# Antibody recognition of a mixed polar and nonpolar site on a DUF4160 protein

A surface that mixes hydrocarbon side chains with charges and exposed backbone poses a problem of balance. A binder must cover the nonpolar parts while compensating each polar group for the water it displaces. Here that surface belongs to a DUF4160 domain-containing protein from Sphingomonadaceae, and the binder is an antibody Fv. All structures and binding effects described are computed rather than measured.

Target sequence: MVTMFRGPRWKIAVYGRDHGVPHFHIEGPDFRCSVAIATFELIVGTVPTAVLKDALEWAGPNQALLMQTWQELNG

Starting design: VH: QVQLQQSGPRLVRPSQTLSLTCAISGDSVSTIFLSWSWIRQSPSRGLEWLGRTFYISSWRNDYAVSVKSRITVNPDTSRNQFTLQLNSVTPEDTALYYCARRDIEISIRVFDYWGQGTLVTVSS VL: QSALTQPASVSGSPGQSITISCTGTSSDVGGGYSVSWYQQHPDKAPKVLLYDVSKRPSGVSSRFSGSKSGNTASLTISGLQAEDQADYHCSSATYGGGSVFGGGTKLTVL

Predicted starting complex, target first:
Amino acid sequence: MVTMFRGPRWKIAVYGRDHGVPHFHIEGPDFRCSVAIATFELIVGTVPTAVLKDALEWAGPNQALLMQTWQELNG
Amino acid sequence: QVQLQQSGPRLVRPSQTLSLTCAISGDSVSTIFLSWSWIRQSPSRGLEWLGRTFYISSWRNDYAVSVKSRITVNPDTSRNQFTLQLNSVTPEDTALYYCARRDIEISIRVFDYWGQGTLVTVSS
Amino acid sequence: QSALTQPASVSGSPGQSITISCTGTSSDVGGGYSVSWYQQHPDKAPKVLLYDVSKRPSGVSSRFSGSKSGNTASLTISGLQAEDQADYHCSSATYGGGSVFGGGTKLTVL
Repeated sequence: MVTMFRGPRWKIAVYGRDHGVPHFHIEGPDFRCSVAIATFELIVGTVPTAVLKDALEWAGPNQALLMQTWQELNG
Repeated sequence: QVQLQQSGPRLVRPSQTLSLTCAISGDSVSTIFLSWSWIRQSPSRGLEWLGRTFYISSWRNDYAVSVKSRITVNPDTSRNQFTLQLNSVTPEDTALYYCARRDIEISIRVFDYWGQGTLVTVSS
Repeated sequence: QSALTQPASVSGSPGQSITISCTGTSSDVGGGYSVSWYQQHPDKAPKVLLYDVSKRPSGVSSRFSGSKSGNTASLTISGLQAEDQADYHCSSATYGGGSVFGGGTKLTVL
């Protein structure tokens, strides 16, 4: 597991030993979701709209880093 | 109620640019988590996704490999619409063109609203 | 990007069941993305029939069901009715951020 970004009460993480399409997680105290790296579409789970907006504002410019980390951990 | 209304020329000469417009009502083109696509349909190819525009931190595009060198999809926030430009068309680009919406926030990954379709003929 | 493979046509009689296949690859149908089905009547835009393989939007009859095994998704229509005569398209997301469709299946109700 690699923590890619920390928000106020949430984080973006990429996990190893995973499968399916390349994705990252947004995790907070009461929510967890997976988001596809290639498309930024929500795969499963829940996330507050404000958190998703802030997470994607970071993930957008960092898409290549997210994909590289996925490949290093799951490739 | 969300509605997509298409407009644009129905006849285009080979080597010219095909241009279509999709006007949106009931939503904003800049609504976070919505994406705006062009999809075409022909008897030989069926439905073919061409490209999309959407806003996350900045305006973004994804284009199908088959048309990537010739396509541009642009938002127009002031008119609440988005456009298709397909350069250097040939008769193989003759098709029924649709605009369509998809919500990227929810796990339903479908095109839930479609325009009425515009049949574009590429012919000399 | 390659189209998903569907039979060009299928037919059935009123009251029967039919199944339409949609075969792709591990990068689309076989991957982590959902598969969707669209119904299209003549001169109309496609309409969502199923999403996430087997889920029905509000207003879609329970006669429509879906499944997936490996790289193949299936749409089953039970209790076939005349108004089911239409074109049916499958769709799947891809790694490249786009979507791929099947070639379409024309259903004839005899």

Numbering runs sequentially along each chain, and antibody residues are marked heavy or light. Each design makes one swap in the parent, meaning the best design so far.

## The heavy-chain loops and their charged side chains

The first design makes the swap heavy Arg52Leu in CDR-H2. The arginine donates a hydrogen bond to the backbone of target Thr39 and forms a salt bridge with target Glu41. The mutant is predicted to be affinity-reducing, and the parent stays. No reliable pose emerges, but leucine can supply neither polar interaction, which is a plausible reason for the loss.

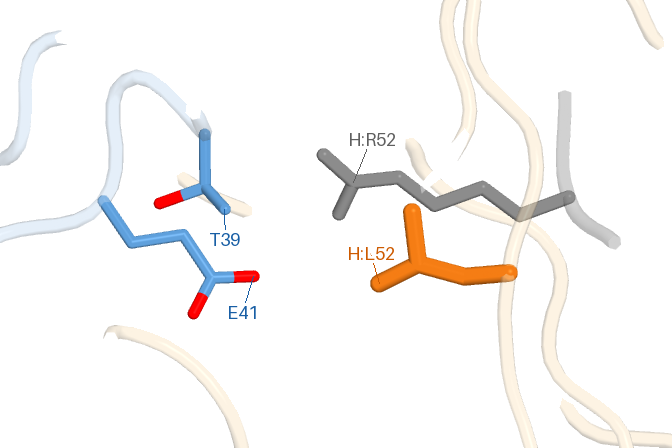
Heavy Arg52Leu is shown beside target Thr39 and Glu41, with the old side chain gray, the new one orange and target residues blue. Each close-up shows one of several predicted models, with close polar atoms joined by dashes; the text counts only contacts that most of the models share.

Heavy Glu105Ala shortens a CDR-H3 side chain that rests against target Leu52. When this swap enters the parent, predicted binding improves, and the design becomes the new parent. The alanine touches target Lys53, while heavy Arg60 gains contact with target Phe40 and a hydrogen bond to target Gln63. Heavy Ile104 loses its backbone hydrogen bond to target Leu42, and heavy Arg109 leaves target Glu41. Removing a carboxylate from beside a leucine may lower the cost of shedding water, although the changes elsewhere could also contribute.

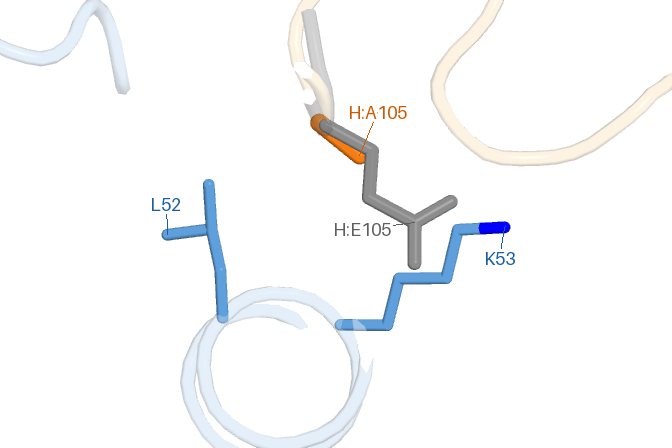
Heavy Glu105Ala is shown with target Leu52 and Lys53, the old binder laid onto the new pose.

Heavy Arg60Glu reverses a charge in CDR-H2. The arginine lies against target Phe40 and Gly60, with hydrogen bonds to that glycine's backbone and to target Gln63. The computed outcome is a loss of binding, so the swap is dropped. Glutamate only grazes target Gln63, and heavy Ile56 loses target Leu56, though heavy Ile106 picks up target Thr49. The shorter acid cannot donate a hydrogen bond to a backbone carbonyl, which probably matters here.

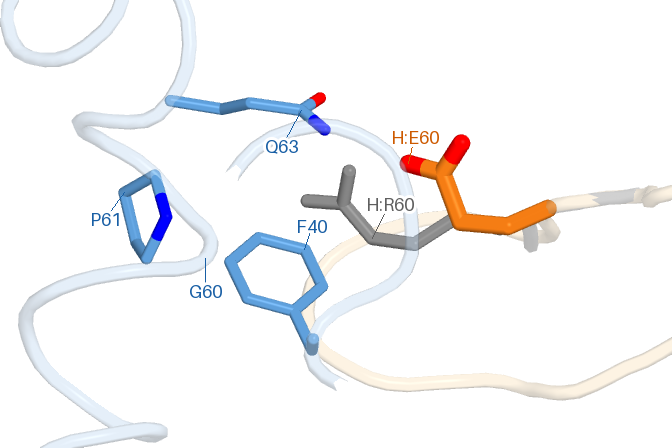
Heavy Arg60Glu is shown among target Phe40, Gly60, Pro61 and Gln63.

Heavy Arg102His replaces a CDR-H3 residue that forms a salt bridge with target Glu41. Judged against the parent, it confers diminished predicted binding and is set aside. Histidine scarcely reaches the glutamate. Heavy Arg109 takes up a salt bridge there but gives up its hydrogen bond to the backbone of target Leu42, and heavy Ile108 meets target Leu42 and Ile43. This rearrangement apparently cannot make up for a shorter, mostly uncharged side chain.

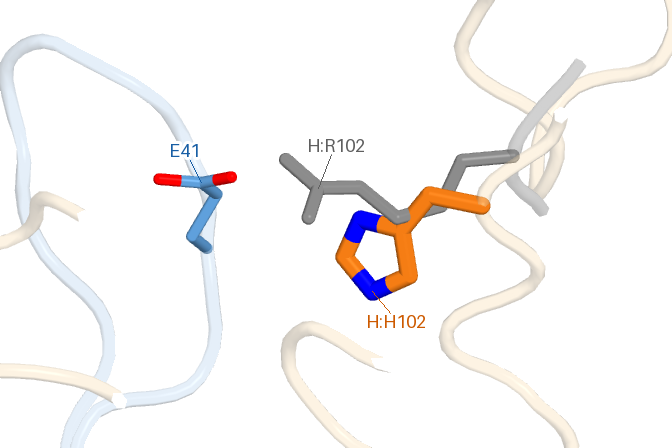
Heavy Arg102His is shown with target Glu41.

## Around the target segment from Thr39 to Val44

Light Gly32Phe adds an aromatic ring in CDR-L1, where the glycine only brushes target Ile43 and Val44. The prediction classes the mutant as affinity-neutral, and the parent is kept. The ring finds no lasting partner on the target, so it probably buries little new surface.

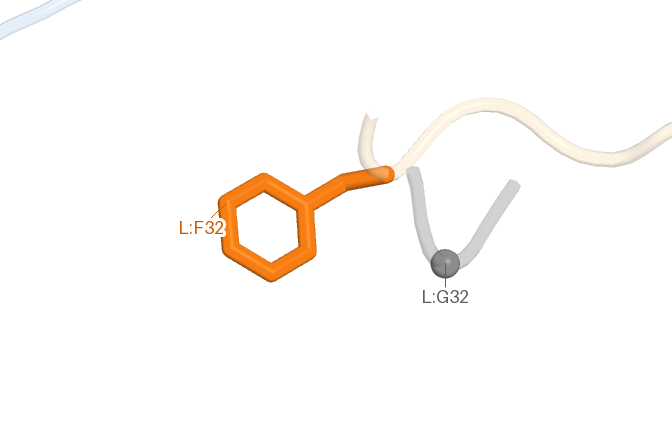
Light Gly32Phe is shown with no target residue near enough to be drawn.

Heavy Arg52Leu returns, now alongside heavy Ala105, with the arginine still holding the backbone of target Thr39 and the carboxylate of target Glu41. When the swap is made in this parent, modelled binding is greatly weakened, and arginine stays. Again the pose is uncertain. The benefit of the alanine does not appear to make this arginine dispensable.

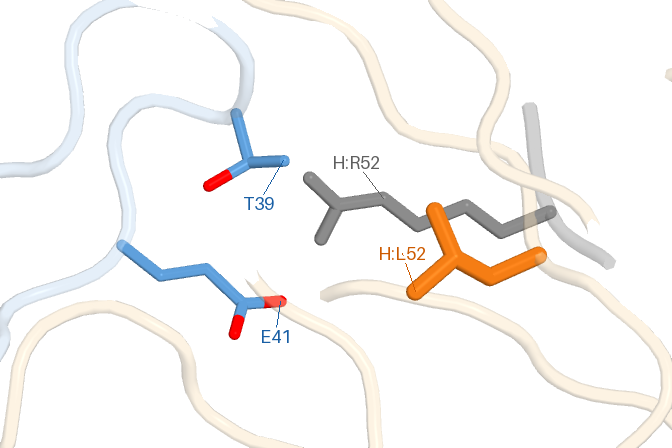
Heavy Arg52Leu is shown with target Thr39 and Glu41.

Heavy Ile104Val trims a carbon from a CDR-H3 residue in faint contact with target Glu41 and Leu52. The expected outcome is essentially no change in binding, and isoleucine is retained. Valine settles against target Glu41, suggesting that either branched hydrocarbon serves in this pose.

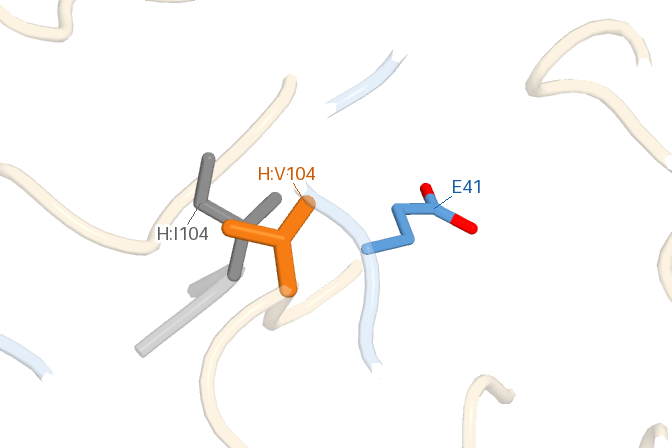
Heavy Ile104Val is shown next to target Glu41.

Heavy Arg109Tyr replaces the CDR-H3 arginine that hydrogen-bonds to the backbone of target Leu42. Relative to the parent, it confers weaker computed binding and is not kept. Tyrosine preserves that bond and leans on target Glu41, while heavy Ser107 gains contact with target Leu42. These contacts do not explain the loss, though removing a positive charge near the glutamate might.

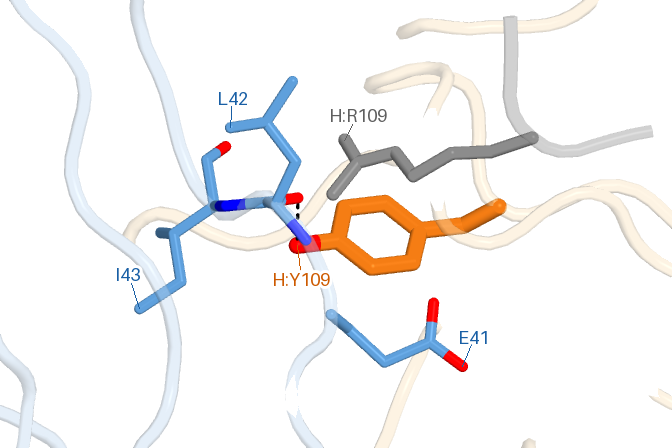
Heavy Arg109Tyr is shown with target Glu41, Leu42 and Ile43.

Light Gly32Ile puts a branched side chain in place of the glycine that skims target Ile43 and Val44. This mutant is predicted to be affinity-neutral, so glycine remains. Isoleucine does make contact with target Ile43. Since neither it nor phenylalanine changes the outcome, the position probably lies on a tolerant rim of the interface.

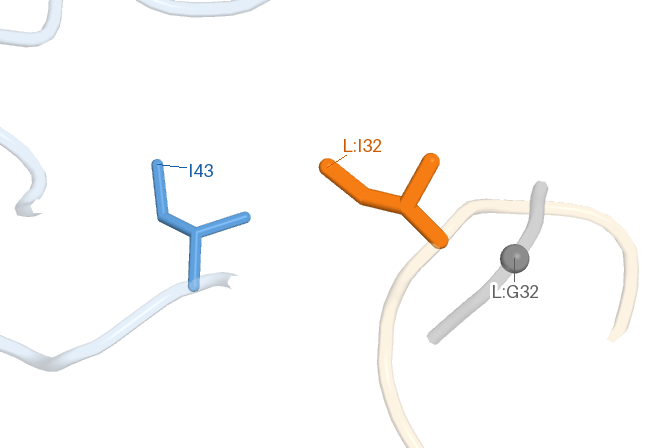
Light Gly32Ile is shown with target Ile43, the old binder superimposed on the new pose.

## CDR-H1 and CDR-H2 along the target helix and neighboring loop

Heavy Phe33Ile removes a CDR-H1 ring that lies on target Lys53 and Leu56. With the swap in place, predicted binding is essentially unchanged, and the parent stands. Isoleucine keeps the lysine contact, heavy Ile32 takes over target Leu56, and heavy Arg109 gains a salt bridge with target Glu41. Other residues seem to cover for the missing ring.

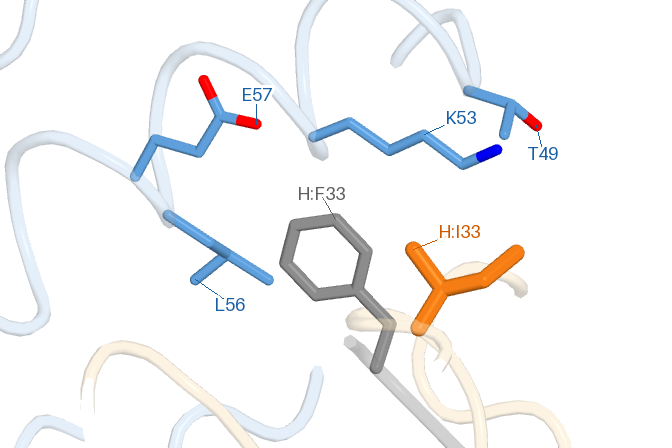
Heavy Phe33Ile is shown with target Thr49, Lys53, Leu56 and Glu57.

Heavy Ile56Trp enlarges a CDR-H2 side chain nestled against target Phe40 and Leu56. The modelled outcome is a large loss of binding, and the swap is discarded. With no dependable pose, the new contacts are unknown. The indole may simply be too bulky for a space that accommodates isoleucine.

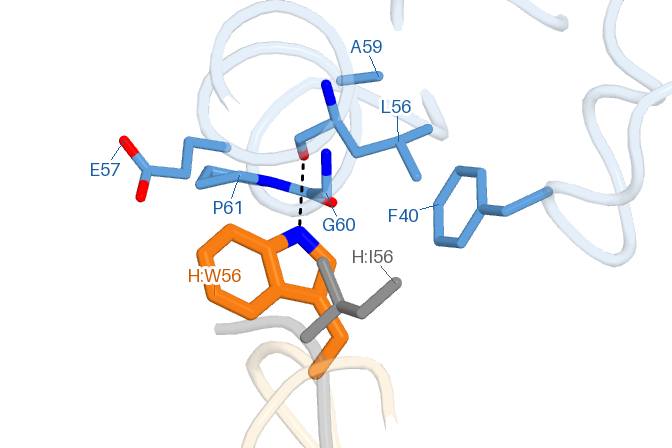
Heavy Ile56Trp is shown with target Phe40, Leu56, Glu57, Ala59, Gly60 and Pro61.

Heavy Phe33His substitutes a smaller, polar ring for the one covering target Lys53 and Leu56. Compared with the parent, it confers no appreciable change in predicted binding, and phenylalanine stays. Histidine makes only glancing contact with target Thr49. Heavy Ile32 again reaches target Leu56, and heavy Ile104 regains its backbone hydrogen bond with target Leu42. Both swaps at this position suggest that adjacent CDR-H1 residues can share the work of covering the helix.

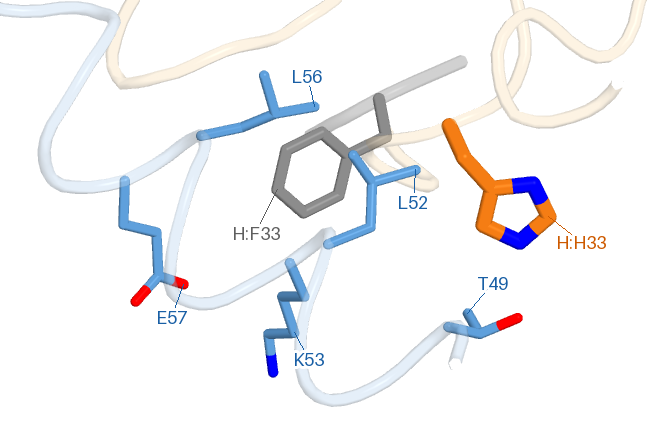
Heavy Phe33His is shown with target Thr49, Leu52, Lys53, Leu56 and Glu57.

Heavy Arg52Tyr puts a phenol in place of the guanidinium that engages target Glu41 and the backbone of target Thr39. The mutant is computed to be strongly affinity-reducing and goes no further. Its pose cannot be established. Tyrosine can donate a hydrogen bond, yet it fares poorly, as leucine does, so the position probably depends on arginine's charge, shape or flexible reach.

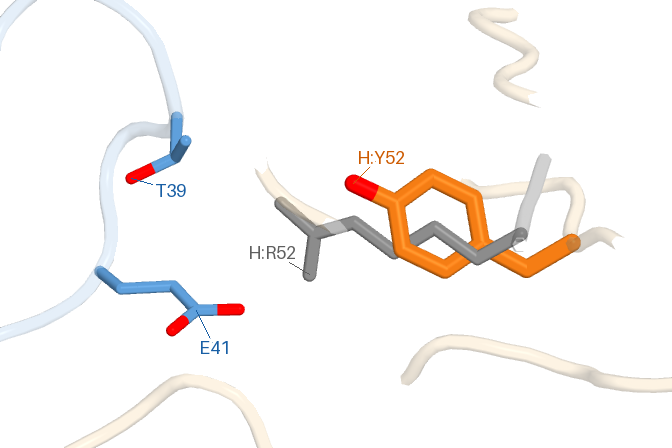
Heavy Arg52Tyr is shown beside target Thr39 and Glu41.

## CDR-L3 and the heavy-chain loops around target Phe40 and Glu41

Light Tyr95Trp expands a CDR-L3 residue that touches target Val21 and Ile43 and hydrogen-bonds through its own backbone to target Thr39. When it is introduced, expected binding stays about the same, and the parent is retained. Tryptophan keeps both nonpolar contacts without the hydrogen bond, which suggests that either ring supplies adequate cover.

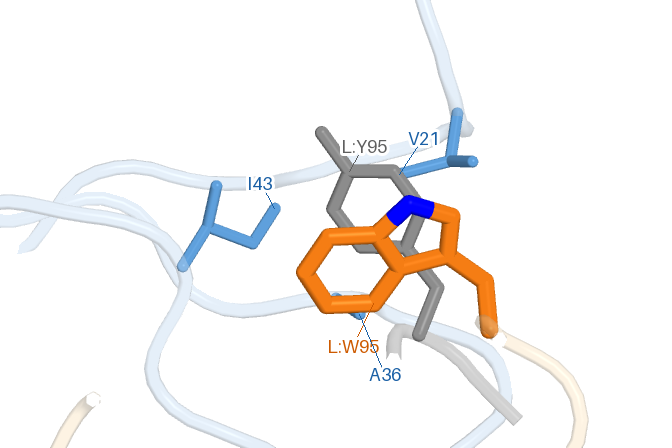
Light Tyr95Trp is shown with target Val21, Ala36 and Ile43.

Light Ser99Tyr lengthens a CDR-L3 residue that has no persistent contact with the target. The predicted outcome is an improvement in binding, and this design becomes the parent, with heavy Ala105 carried along. Tyrosine lies against target Glu41 and hydrogen-bonds to it, and the pose shifts. Heavy Phe54 and Ile104 now meet target Phe40, and heavy Ile104 recovers its backbone bond with target Leu42. Meanwhile heavy Arg52 loses its salt bridge, and light Tyr95 leaves target Val21. The gain may come from both the tyrosine's reach and the closer fit around target Phe40.

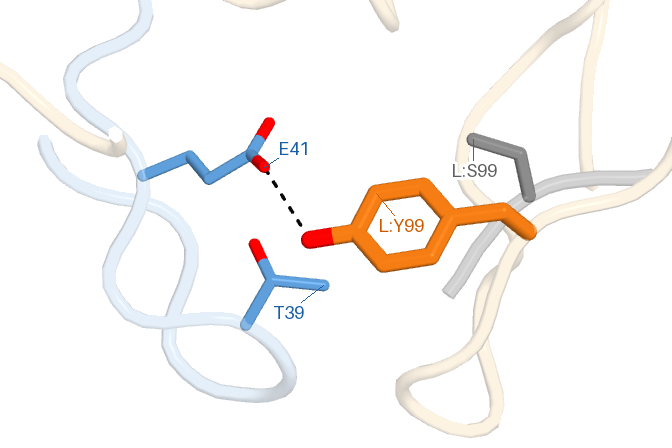
Light Ser99Tyr is shown with target Thr39 and Glu41, the old binder laid onto the new pose.

Light Gly97Val adds a side chain where CDR-L3 just grazes target Ala38 and Thr39. Judged against the new parent, it confers greatly diminished predicted binding and is rejected. Valine retains only a faint touch on target Ala38, a change too small to explain the result. Glycine may permit a loop shape or close approach that a branched residue obstructs.

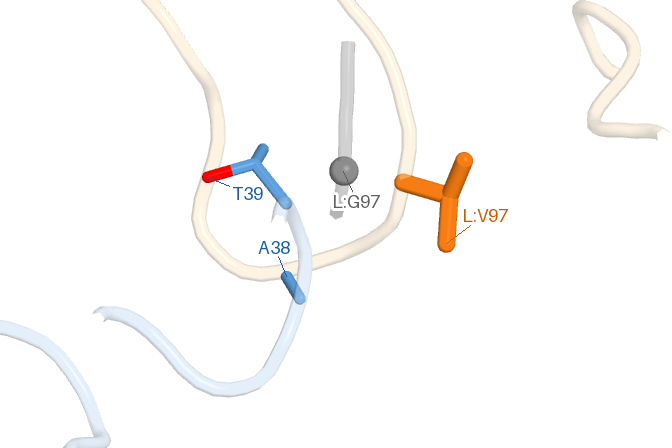
Light Gly97Val is shown near target Ala38 and Thr39.

Heavy Ile104Gln replaces hydrocarbon with an amide at a residue that now presses on target Phe40 and Glu41 and pairs backbone to backbone with target Leu42. The prediction classes it as strongly affinity-reducing, so isoleucine stays. Glutamine hydrogen-bonds to target Glu41 and the backbone of target Phe40, but the pose moves. Heavy Phe33, Phe54 and Arg60 lose their packing against target Leu56, Phe40 and Gly60, respectively, while heavy Ile32 gains target Leu56 and light Tyr95 regains target Val21. The new hydrogen bonds probably fail to repay the lost packing, a reading consistent with the earlier tolerance of valine.

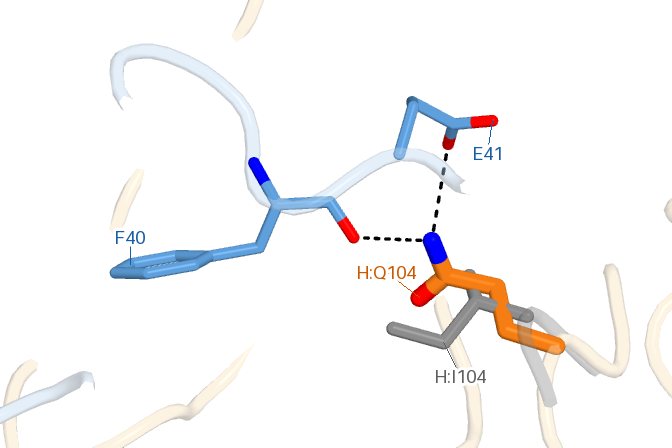
Heavy Ile104Gln is shown with target Phe40 and Glu41, the old binder superimposed on the new pose.

Heavy Arg60Gln shortens and neutralizes the residue that rests on target Gly60 and hydrogen-bonds to its backbone. When the swap enters the parent, computed binding is greatly weakened, and arginine is kept. Glutamine holds no stable contact with the target. Because a neutral amide and an acid both lose ground, charge repulsion alone is an unlikely explanation, and arginine's length or positive charge is probably needed.

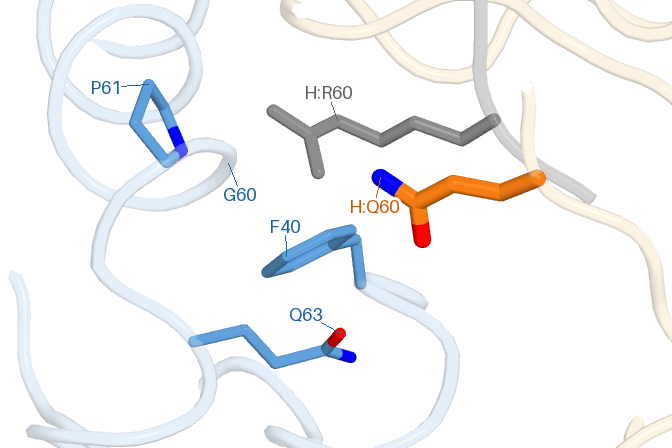
Heavy Arg60Gln is shown among target Phe40, Gly60, Pro61 and Gln63.

## The interface as a whole

The best design combines heavy Glu105Ala with light Ser99Tyr. Its predicted binding is far better than that of the start, and its interface is modelled with moderate confidence.

Final design: VH: QVQLQQSGPRLVRPSQTLSLTCAISGDSVSTIFLSWSWIRQSPSRGLEWLGRTFYISSWRNDYAVSVKSRITVNPDTSRNQFTLQLNSVTPEDTALYYCARRDIAISIRVFDYWGQGTLVTVSS VL: QSALTQPASVSGSPGQSITISCTGTSSDVGGGYSVSWYQQHPDKAPKVLLYDVSKRPSGVSSRFSGSKSGNTASLTISGLQAEDQADYHCSSATYGGGYVFGGGTKLTVL

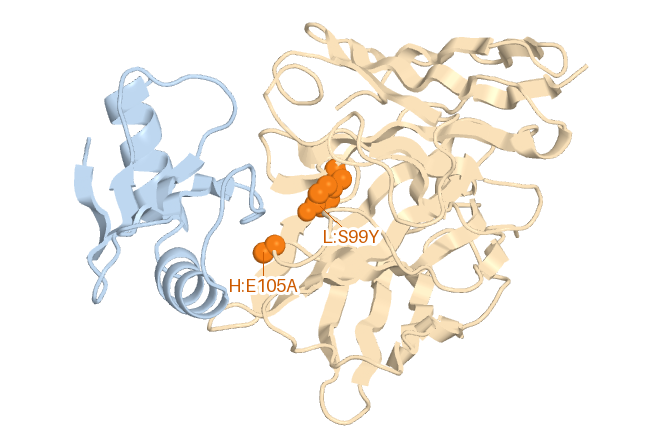
The whole final complex is shown with the target pale blue, the binder pale orange and the side chains that differ from the start as orange spheres.

The predictions favor a binder that surrounds the target loop from Thr39 to Leu42 with long polar side chains. Heavy Arg102 pairs with target Glu41, light Tyr99 adds a ring and a hydrogen bond there, and heavy Arg52 and Arg109 bond to the backbone on either side. Heavy Arg60 holds the backbone farther away, at target Gly60. Every replacement tried for these arginines lowers predicted binding.

They also favor moderately sized hydrocarbon at heavy positions 56 and 104, which join heavy Phe54 around target Phe40. Alanine is preferred to glutamate at heavy 105, and glycine to valine at light 97. Heavy 33 and light 32 and 95 tolerate the swaps tried but gain nothing from them. On this computed evidence, the changes to avoid are removing those arginines, adding bulk at heavy 56 or light 97, and trading nonpolar packing at heavy 104 for extra hydrogen bonds.